Changes to a helical minibinder against a bacterial ester cyclase

Target sequence: MGLAPFTEADFVLSKEKRAEITAGLTERQAYMVNHWMDLHEVINRGDWDGMDQFFNTDSMTYDNPNRPDLGTYHVWKTSPQGLYTTFPPSIYRTLKAWGRGEDEICVLCHHHGKHTGGPYMGVQPTGNELNVLWFSWLRFRGDKIDHIYSISDVLTMLKDLEVIDVPQPVDPYK

Starting binder, 67 residues: SDEKFAELAEILAKMANDDEEVLEILEEMAYNYEIYFKYIYDDDEDVEELMEFLREFLEIIREIRDS

The two are predicted to dock like this:
């Protein structure tokens, strides 16, 4: 797993951290990345009503190969809600960001928590730490998010949660 | 669709070209996805579109690695 070592201090979204993540971006791109990071702060405190302001909620769509069931905003919104209660303290943070034109960003993110809340995929809480990396490709319409395409490291998540026991990987390219 | 996959791949390739750590993460994720679906869901038709996505994604990561 390519997650760099971290401490609880790395969960604090300081002015300095924001500047680091948005370094080299245009003003518009930095707005979009900060908009995303502000959303994570809202999710991290369980403020579900506060999420709505970040999205074009009537038109927003979500794509994730592992979750084709989460296609629209209000359906997708149940995902961070469920993760919050299952893996407290559920922390989302942005590690790196890239801009594409005026209306798109791609972000590398980390989801941290502990399996102490409730069952997940048939597994009772193990107390194990959750550390999942994911990428999201976002498209804005105006000042709000209109589309998200996400891809996450599902295998690491399921292994860390003891949902599956994975054989030592053999490089499928050799 | 295919156009979305091509766009995602282009974006990820640029990110990986700018940052070796990103390339390593993408490579590990692509490898893990292939193991995950071959091992856990090989007989499940519901994941066929995901398997197609994974194959295209792996080809793109390989091209980045070989360049």
């Amino acid at each position: 797993m390519g997650l760099a070592p971290f401490t609880e201090a790395d969960f604090v979204l300081s002015k300095e951290k924001r500047a680091e993540i948005t370094a080299g971006l245009t003003e518009r791109q930095a707005y979009m990345v900060n908009h995303w990071m502000d959303l994570h702060e809202v999710i991290n405190r369980g403020d579900w009503d506060g999420m709505d302001q970040f999205f074009n909620t009537d038109s927003m769509t979500y794509d994730n190969p592992n979750r084709p069931d989460l296609g629209t905003y209000h359906v997708w919104k149940t995902s961070p809600q469920g993760l919050y209660t299952t893996f407290p303290p559920s922390i989302y943070r942005t590690l790196k960001a890239w801009g594409r034109g005026e209306d798109e960003i791609c972000v590398l993110c980390h989801h941290h928590g502990k399996h102490t809340g409730g069952p997940y995929m048939g597994v009772q809480p193990t107390g194990n730490e959750l550390n999942v990396l994911w990428f999201s490709w976002l498209r804005f319409r105006g000042d709000k998010i209109d589309h998200i395409y996400s891809i996450s490291d599902v295998l690491t998540m399921l292994k860390d949660l003891e949902v599956i026991d994975v054989p030592q990987p053999v490089d499928p390219y050799k | 669709s295919d156009e979305k996959f091509a766009e995602l791949a282009e974006i990820l390739a640029k990110m990986a070209n700018d940052d070796e750590e990103v390339l390593e993460i993408l490579e590990e994720m692509a490898y893990n996805y292939e193991i995950y679906f071959k091992y856990i869901y090989d007989d499940d038709e519901d994941v066929e579109e995901l398997m197609e996505f994974l194959r295209e994604f792996l080809e793109i990561i390989r091209e980045i690695r070989d360049s």

The site centers on target strands bearing Trp98, Phe135, Trp137, Tyr149 and Ile151, with charged Lys96 and Arg100 alongside. Binder helix 1 lies across these strands, helix 2 runs from Phe135 toward the target helix carrying Val154 and Leu155, and helix 3 touches Pro65 and Ile151. All structures and binding outcomes here come from computational prediction, with none measured. Each design modifies the baseline, the best binder so far, and is compared with it.

Design 1 makes the changes I11V, Y33Q and Y39M, which are predicted to be tolerated, with no clear gain. In binder helix 1, the shorter Val11 keeps target Trp137 but loses Arg100 and Cys106. In helix 2, Gln33 retains the hydrogen bond to target Asn66 while giving up the tyrosine's backbone bond to Ser152 and its packing on Val154. Met39 takes over the contact with target Pro167. The lost contacts seem dispensable, and the baseline stays.

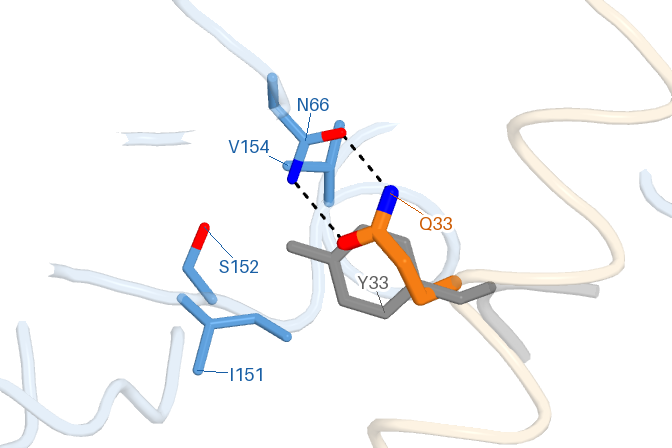
Y33Q near target Asn66, Ser152 and Val154, with the old side chain gray, the new one orange and target residues blue. The close-ups each come from a single predicted structure, whose polar contacts are dashed; the text counts only contacts that most of the models share.

Design 2 combines L12N, I25L and Y36L, for a large predicted loss. No reliable bound arrangement emerges, so only the old contacts offer clues. Binder Leu12 rests on target Phe135, Ile25 on Gly2, Leu108, Leu133 and Phe135, and Tyr36 on Val154, Leu155 and Leu158. Asparagine brings a polar amide to a nonpolar surface, while the leucines alter shape and reach. Any of these could be responsible.

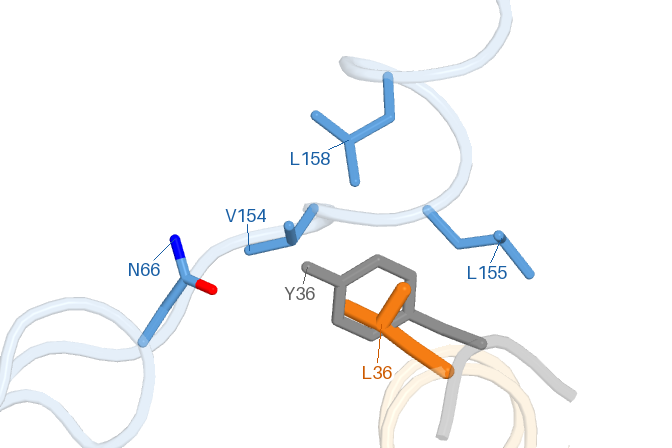
Y36L beside target Val154, Leu155 and Leu158.

Design 3, with L12F and N32G, leaves predicted binding about level. Binder Phe12 keeps target Phe135 and also reaches Cys106 and Ile151. Gly32 in helix 2 loses the asparagine's hydrogen bond to target Asp153 and only grazes Val154 and Leu155. Added packing may offset the lost bond, or neither may matter much. The changes are not kept.

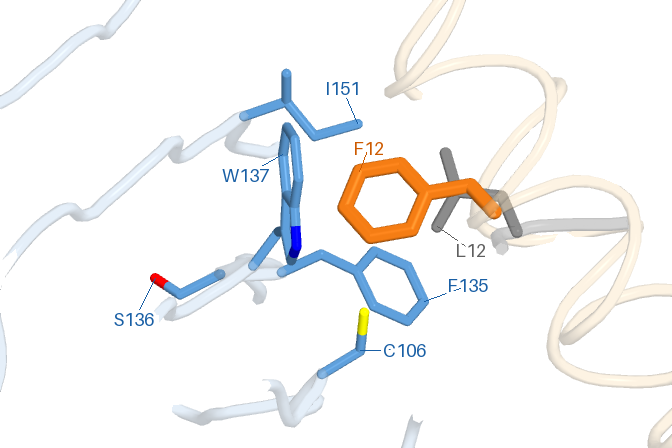
L12F among target Cys106, Phe135 and Ile151.

In design 4, I11Q and M29N are predicted to impair binding severely, and the complex cannot be modelled with confidence. Binder Ile11 normally packs against target Arg100, Cys106 and Trp137, while Met29 in helix 2 spans Phe135 and Ile151 through Asp153. Both become amides, which are probably costly to shield from water without hydrogen-bond partners.

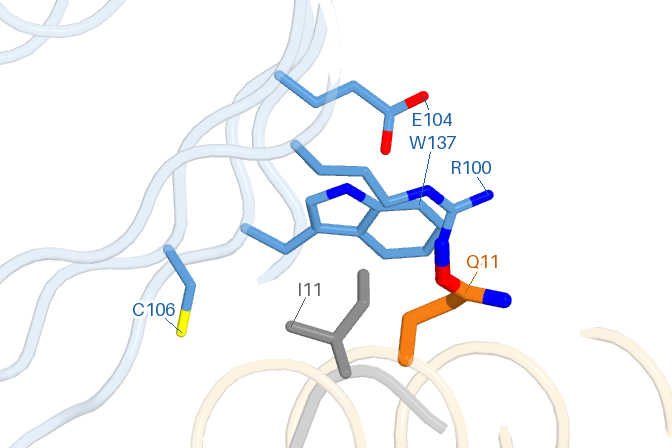
I11Q near target Arg100, Cys106 and Trp137.

Design 5 pairs F5L with V22F and gives a large predicted loss, with the binder's placement uncertain. Binder Phe5 in helix 1 only brushes target Tyr149, whereas Val22 in helix 2 sits against Trp98 and Phe135. A phenyl ring may be too bulky for the valine's space, though losing Phe5 could also contribute.

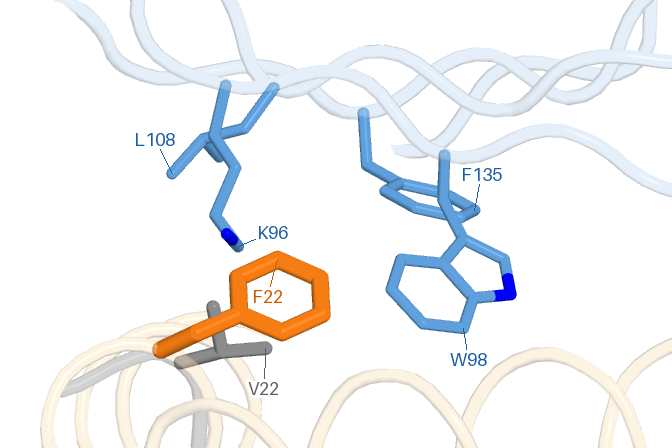
V22F beside target Trp98 and Phe135.

Design 6 introduces L12Y and L58A, which are predicted to be damaging. Binder Tyr12 packs on target Phe135 and adds Ile151, while position 58 in helix 3 has no lasting target contact before or after. Binder Glu28 loses its packing on target Met1. These contacts do not readily explain the result. Since phenylalanine was accommodated at 12, the hydroxyl may be unwelcome, or Ala58 may weaken the binder's own core.

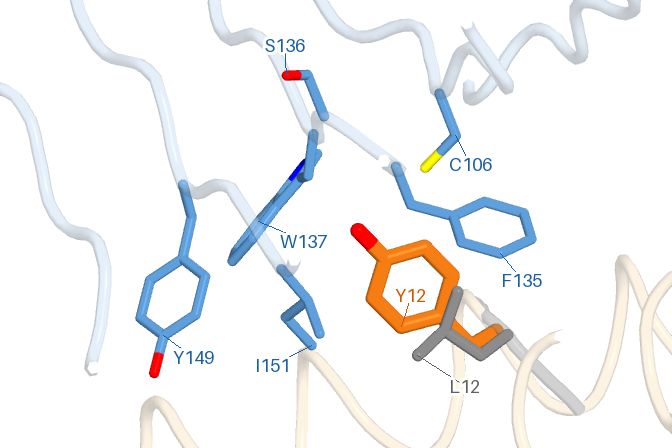
L12Y near target Phe135 and Ile151.

For design 7, I25H, Y33E and R62Y bring a steep predicted loss and no dependable model of the complex. Binder His25 puts a polar ring where isoleucine met target Leu108, Leu133 and Phe135. Glu33 introduces a negative charge where tyrosine bonded to target Asn66 and Ser152, and where neutral glutamine was tolerated. Either could be harmful. Arg62 in helix 3 had no regular contact with the target.

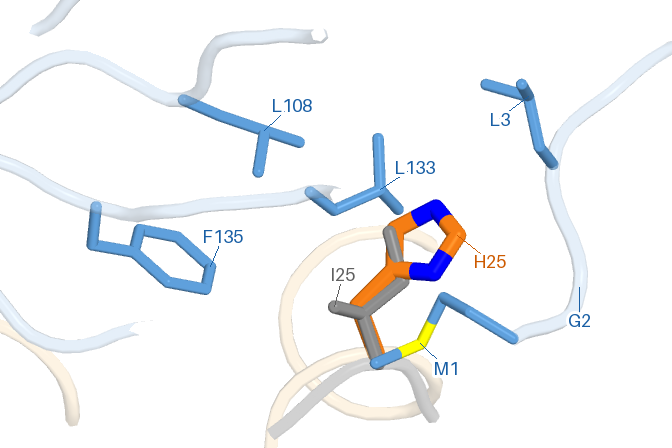
I25H near target Leu108, Leu133 and Phe135.

Design 8 carries L12N and I35L and is predicted to be very damaging, again without a trustworthy bound structure. Binder Ile35 in helix 2 packs on target Leu155 and Pro169, and leucine preserves its nonpolar character. Asn12 is the stronger suspect, because it places an amide by target Phe135 and also appeared in design 2, although it is never tested alone.

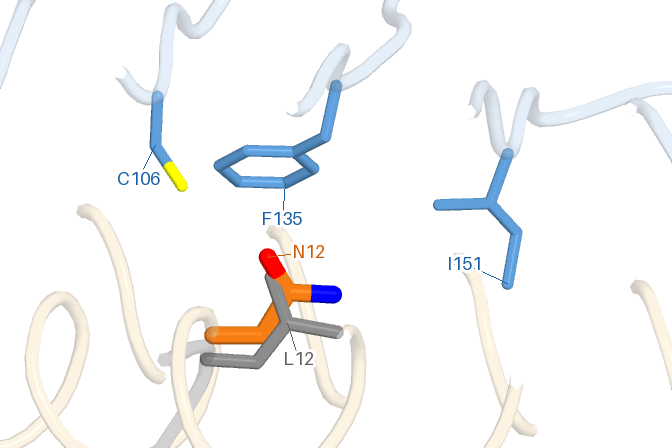
L12N beside target Cys106, Phe135 and Ile151.

With I11K and E28R, design 9 shows a large predicted loss, and its binding arrangement is unresolved. Binder Lys11 would bring positive charge close to target Arg100 in place of nonpolar packing. Arg28 replaces a helix 2 glutamate that hydrogen bonds to the backbone of target Met1 and Gly2. Arginine cannot accept hydrogen bonds as a carboxylate does, so both changes are plausible causes.

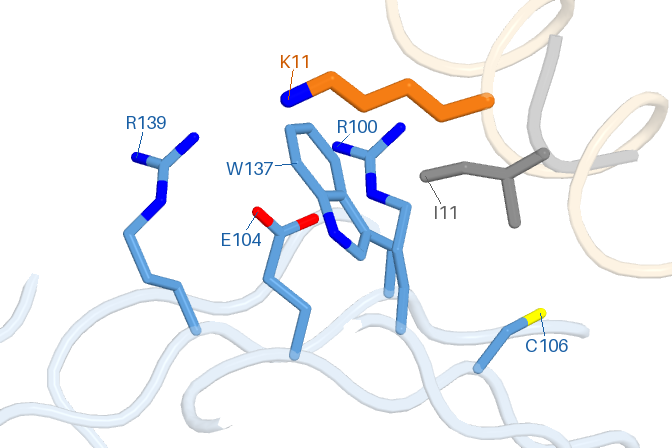
I11K near target Arg100, Glu104 and Trp137.

Design 10 makes V22L, L50F and F57H, which are predicted to impair binding sharply. The model finds no convincing placement. Binder position 22 again grows against target Trp98 and Phe135, consistent with limited room there. However, helix 3 also changes: Leu50 becomes bulkier beside target Pro65, and Phe57 becomes more polar beside Ile151.

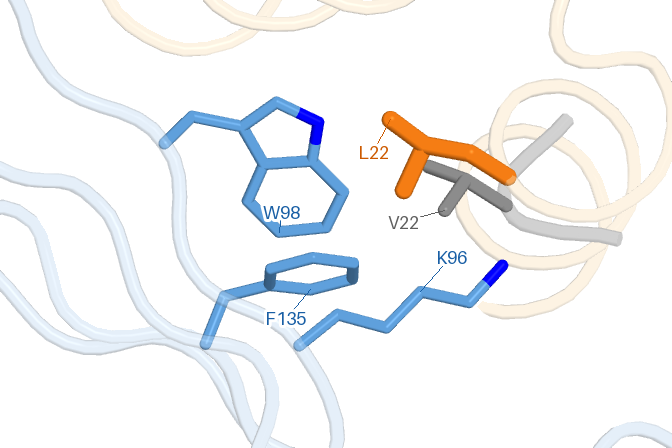
V22L beside target Lys96, Trp98 and Phe135.

Design 11 brings together E10L, D19W and E28Q, for a large predicted loss with no settled interface. Binder Glu10 in helix 1 has no consistent target partner, but Asp19, in the following loop, forms a salt bridge with target Lys96 that tryptophan cannot make. Gln28 can still hydrogen bond, yet lacks the charge that may suit the target's amino terminus at Met1 and Gly2.

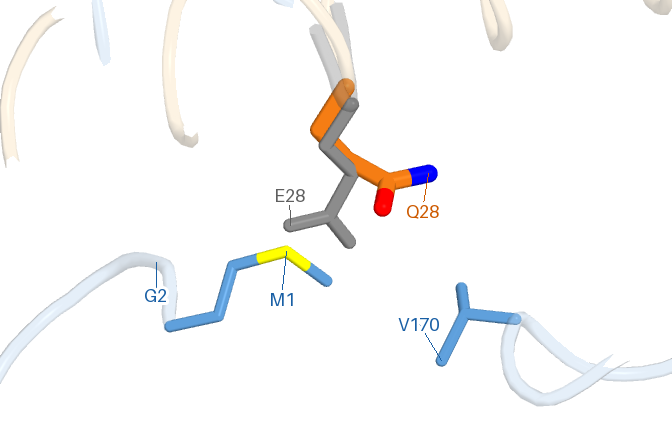
E28Q near target Met1 and Gly2.

The changes in design 12, E7L, D19E and E21I, are predicted to be very damaging, and the docking is uncertain. Binder Leu7 removes a helix 1 salt bridge to target Arg100, and Ile21 removes one from helix 2 to Lys96. Glu19 keeps its charge but has a different reach toward Lys96. The loss may reflect poorer pairing with this positive edge of the site.

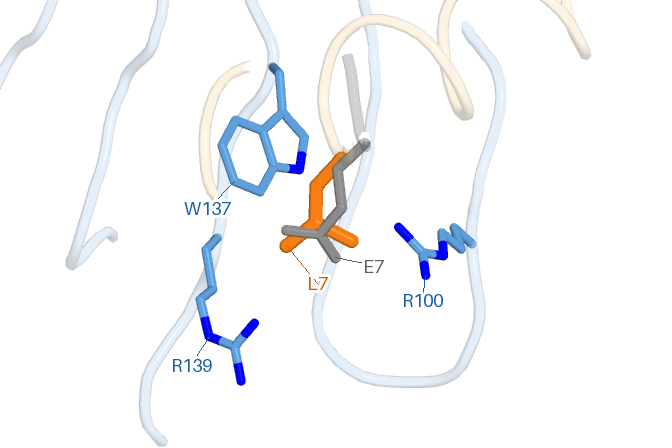
E7L near target Arg100, Trp137 and Arg139.

Design 13 combines L8F, Y33Q and E56D and gives a predicted gain. Binder Leu8 in helix 1 touched target Trp137 and Tyr149. Phe8 keeps both and extends to Cys106, Phe135, Ser136, Ser150 and Ile151. Gln33 preserves the hydrogen bond to target Asn66, and position 56 in helix 3 remains without a steady target contact. The broad packing of the ring on an aromatic surface is the likeliest explanation, though it is not isolated. All three changes enter the new baseline.

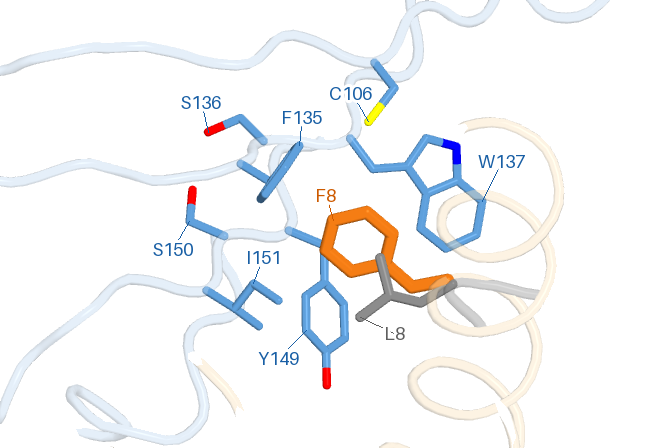
L8F among target Phe135, Trp137, Tyr149 and Ile151.

Design 14 applies F8R and F57Y to this baseline, and they are predicted to impair binding. Binder Arg8 forms a salt bridge with target Asp63 and still touches Tyr149, but abandons the rest of the ring's packing. Tyr57 loses a marginal contact with target Ile151, and binder Lys4 loses its hold on His147. The salt bridge apparently does not repay these losses, and design 13 remains the baseline.

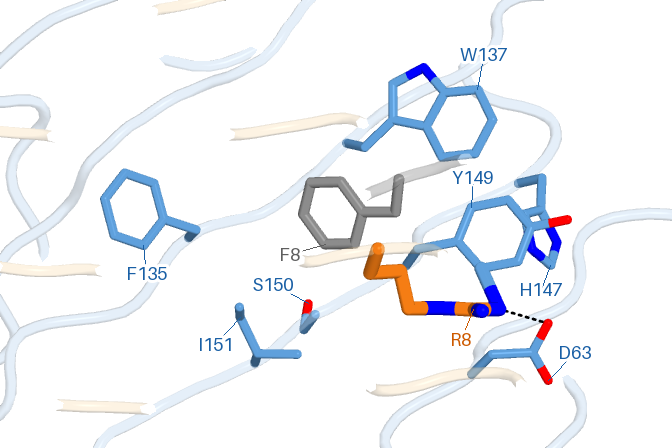
F8R near target Asp63, Trp137 and Tyr149.

In design 15, L12V and I35R yield a large predicted gain, and the binder shifts on the target. Binder Val12 still packs on target Phe135, while Arg35 meets Pro169 where the baseline's isoleucine touched Leu155. Binder Ile11 gains target Trp98 and Cys106, and Lys4 lets go of Asp63 and His147. The smaller valine may let helix 1 settle differently, and arginine may suit the interface rim, but their contributions cannot be separated. Both are kept.

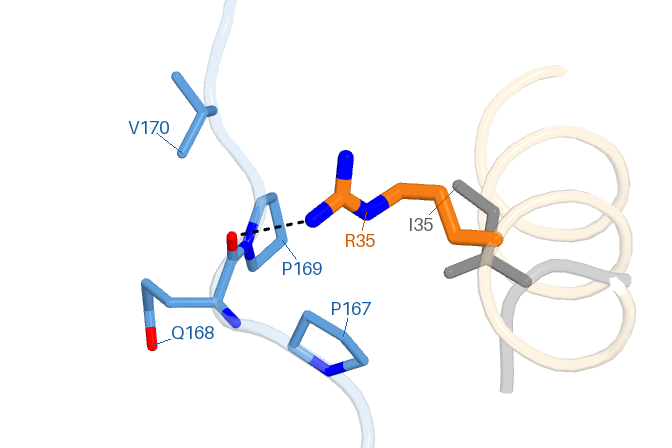
I35R near target Pro167 and Pro169, with the old binder laid onto the new pose.

Design 15 is the best overall, carrying L8F, L12V, Y33Q, I35R and E56D for a large predicted gain over the start. Its interface is modelled confidently. Binder positions 32 and 33 no longer make their hydrogen bonds to the target, and helix 3 now brings Val47 to target Ile164, Met51 to Val154, Leu155 and Leu158, and Leu54 to Ile151 and Asp153.

Final binder: SDEKFAEFAEIVAKMANDDEEVLEILEEMAYNQERYFKYIYDDDEDVEELMEFLRDFLEIIREIRDS

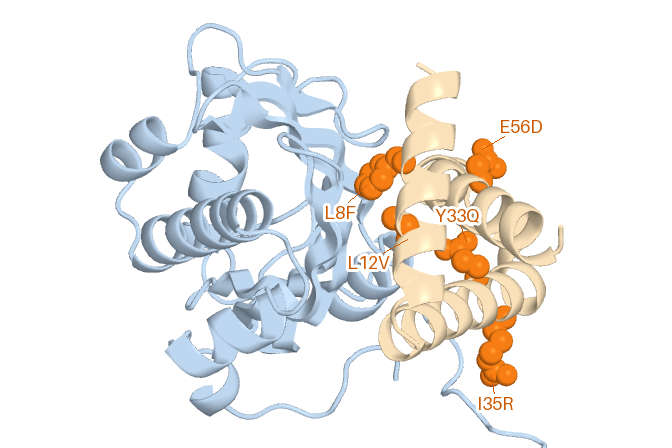
The final complex, with the target pale blue, the binder pale orange and side chains that differ from the start as orange spheres.

For this target, the predictions favor nonpolar cover over Trp98, Phe135, Trp137, Tyr149 and Ile151. On the binder, that means phenylalanine at 8, isoleucine or valine at 11, a compact valine at 12 and 22, and retention of Met15, Ile25, Leu26 and Met29. They also favor keeping acidic residues at 7, 19 and 21 opposite target Arg100 and Lys96, glutamate at 28 by the amino terminus, and Tyr36 and helix 3 against the patch around Leu155. Arginine suits 35 in the company of Val12, while 32, 33 and 39 allow some variation. The changes to avoid are polar or charged side chains at 8, 11, 12, 25 and 29, extra bulk at 22, and removal of the acidic partners. Because every design combines changes, these preferences at single positions remain inferences.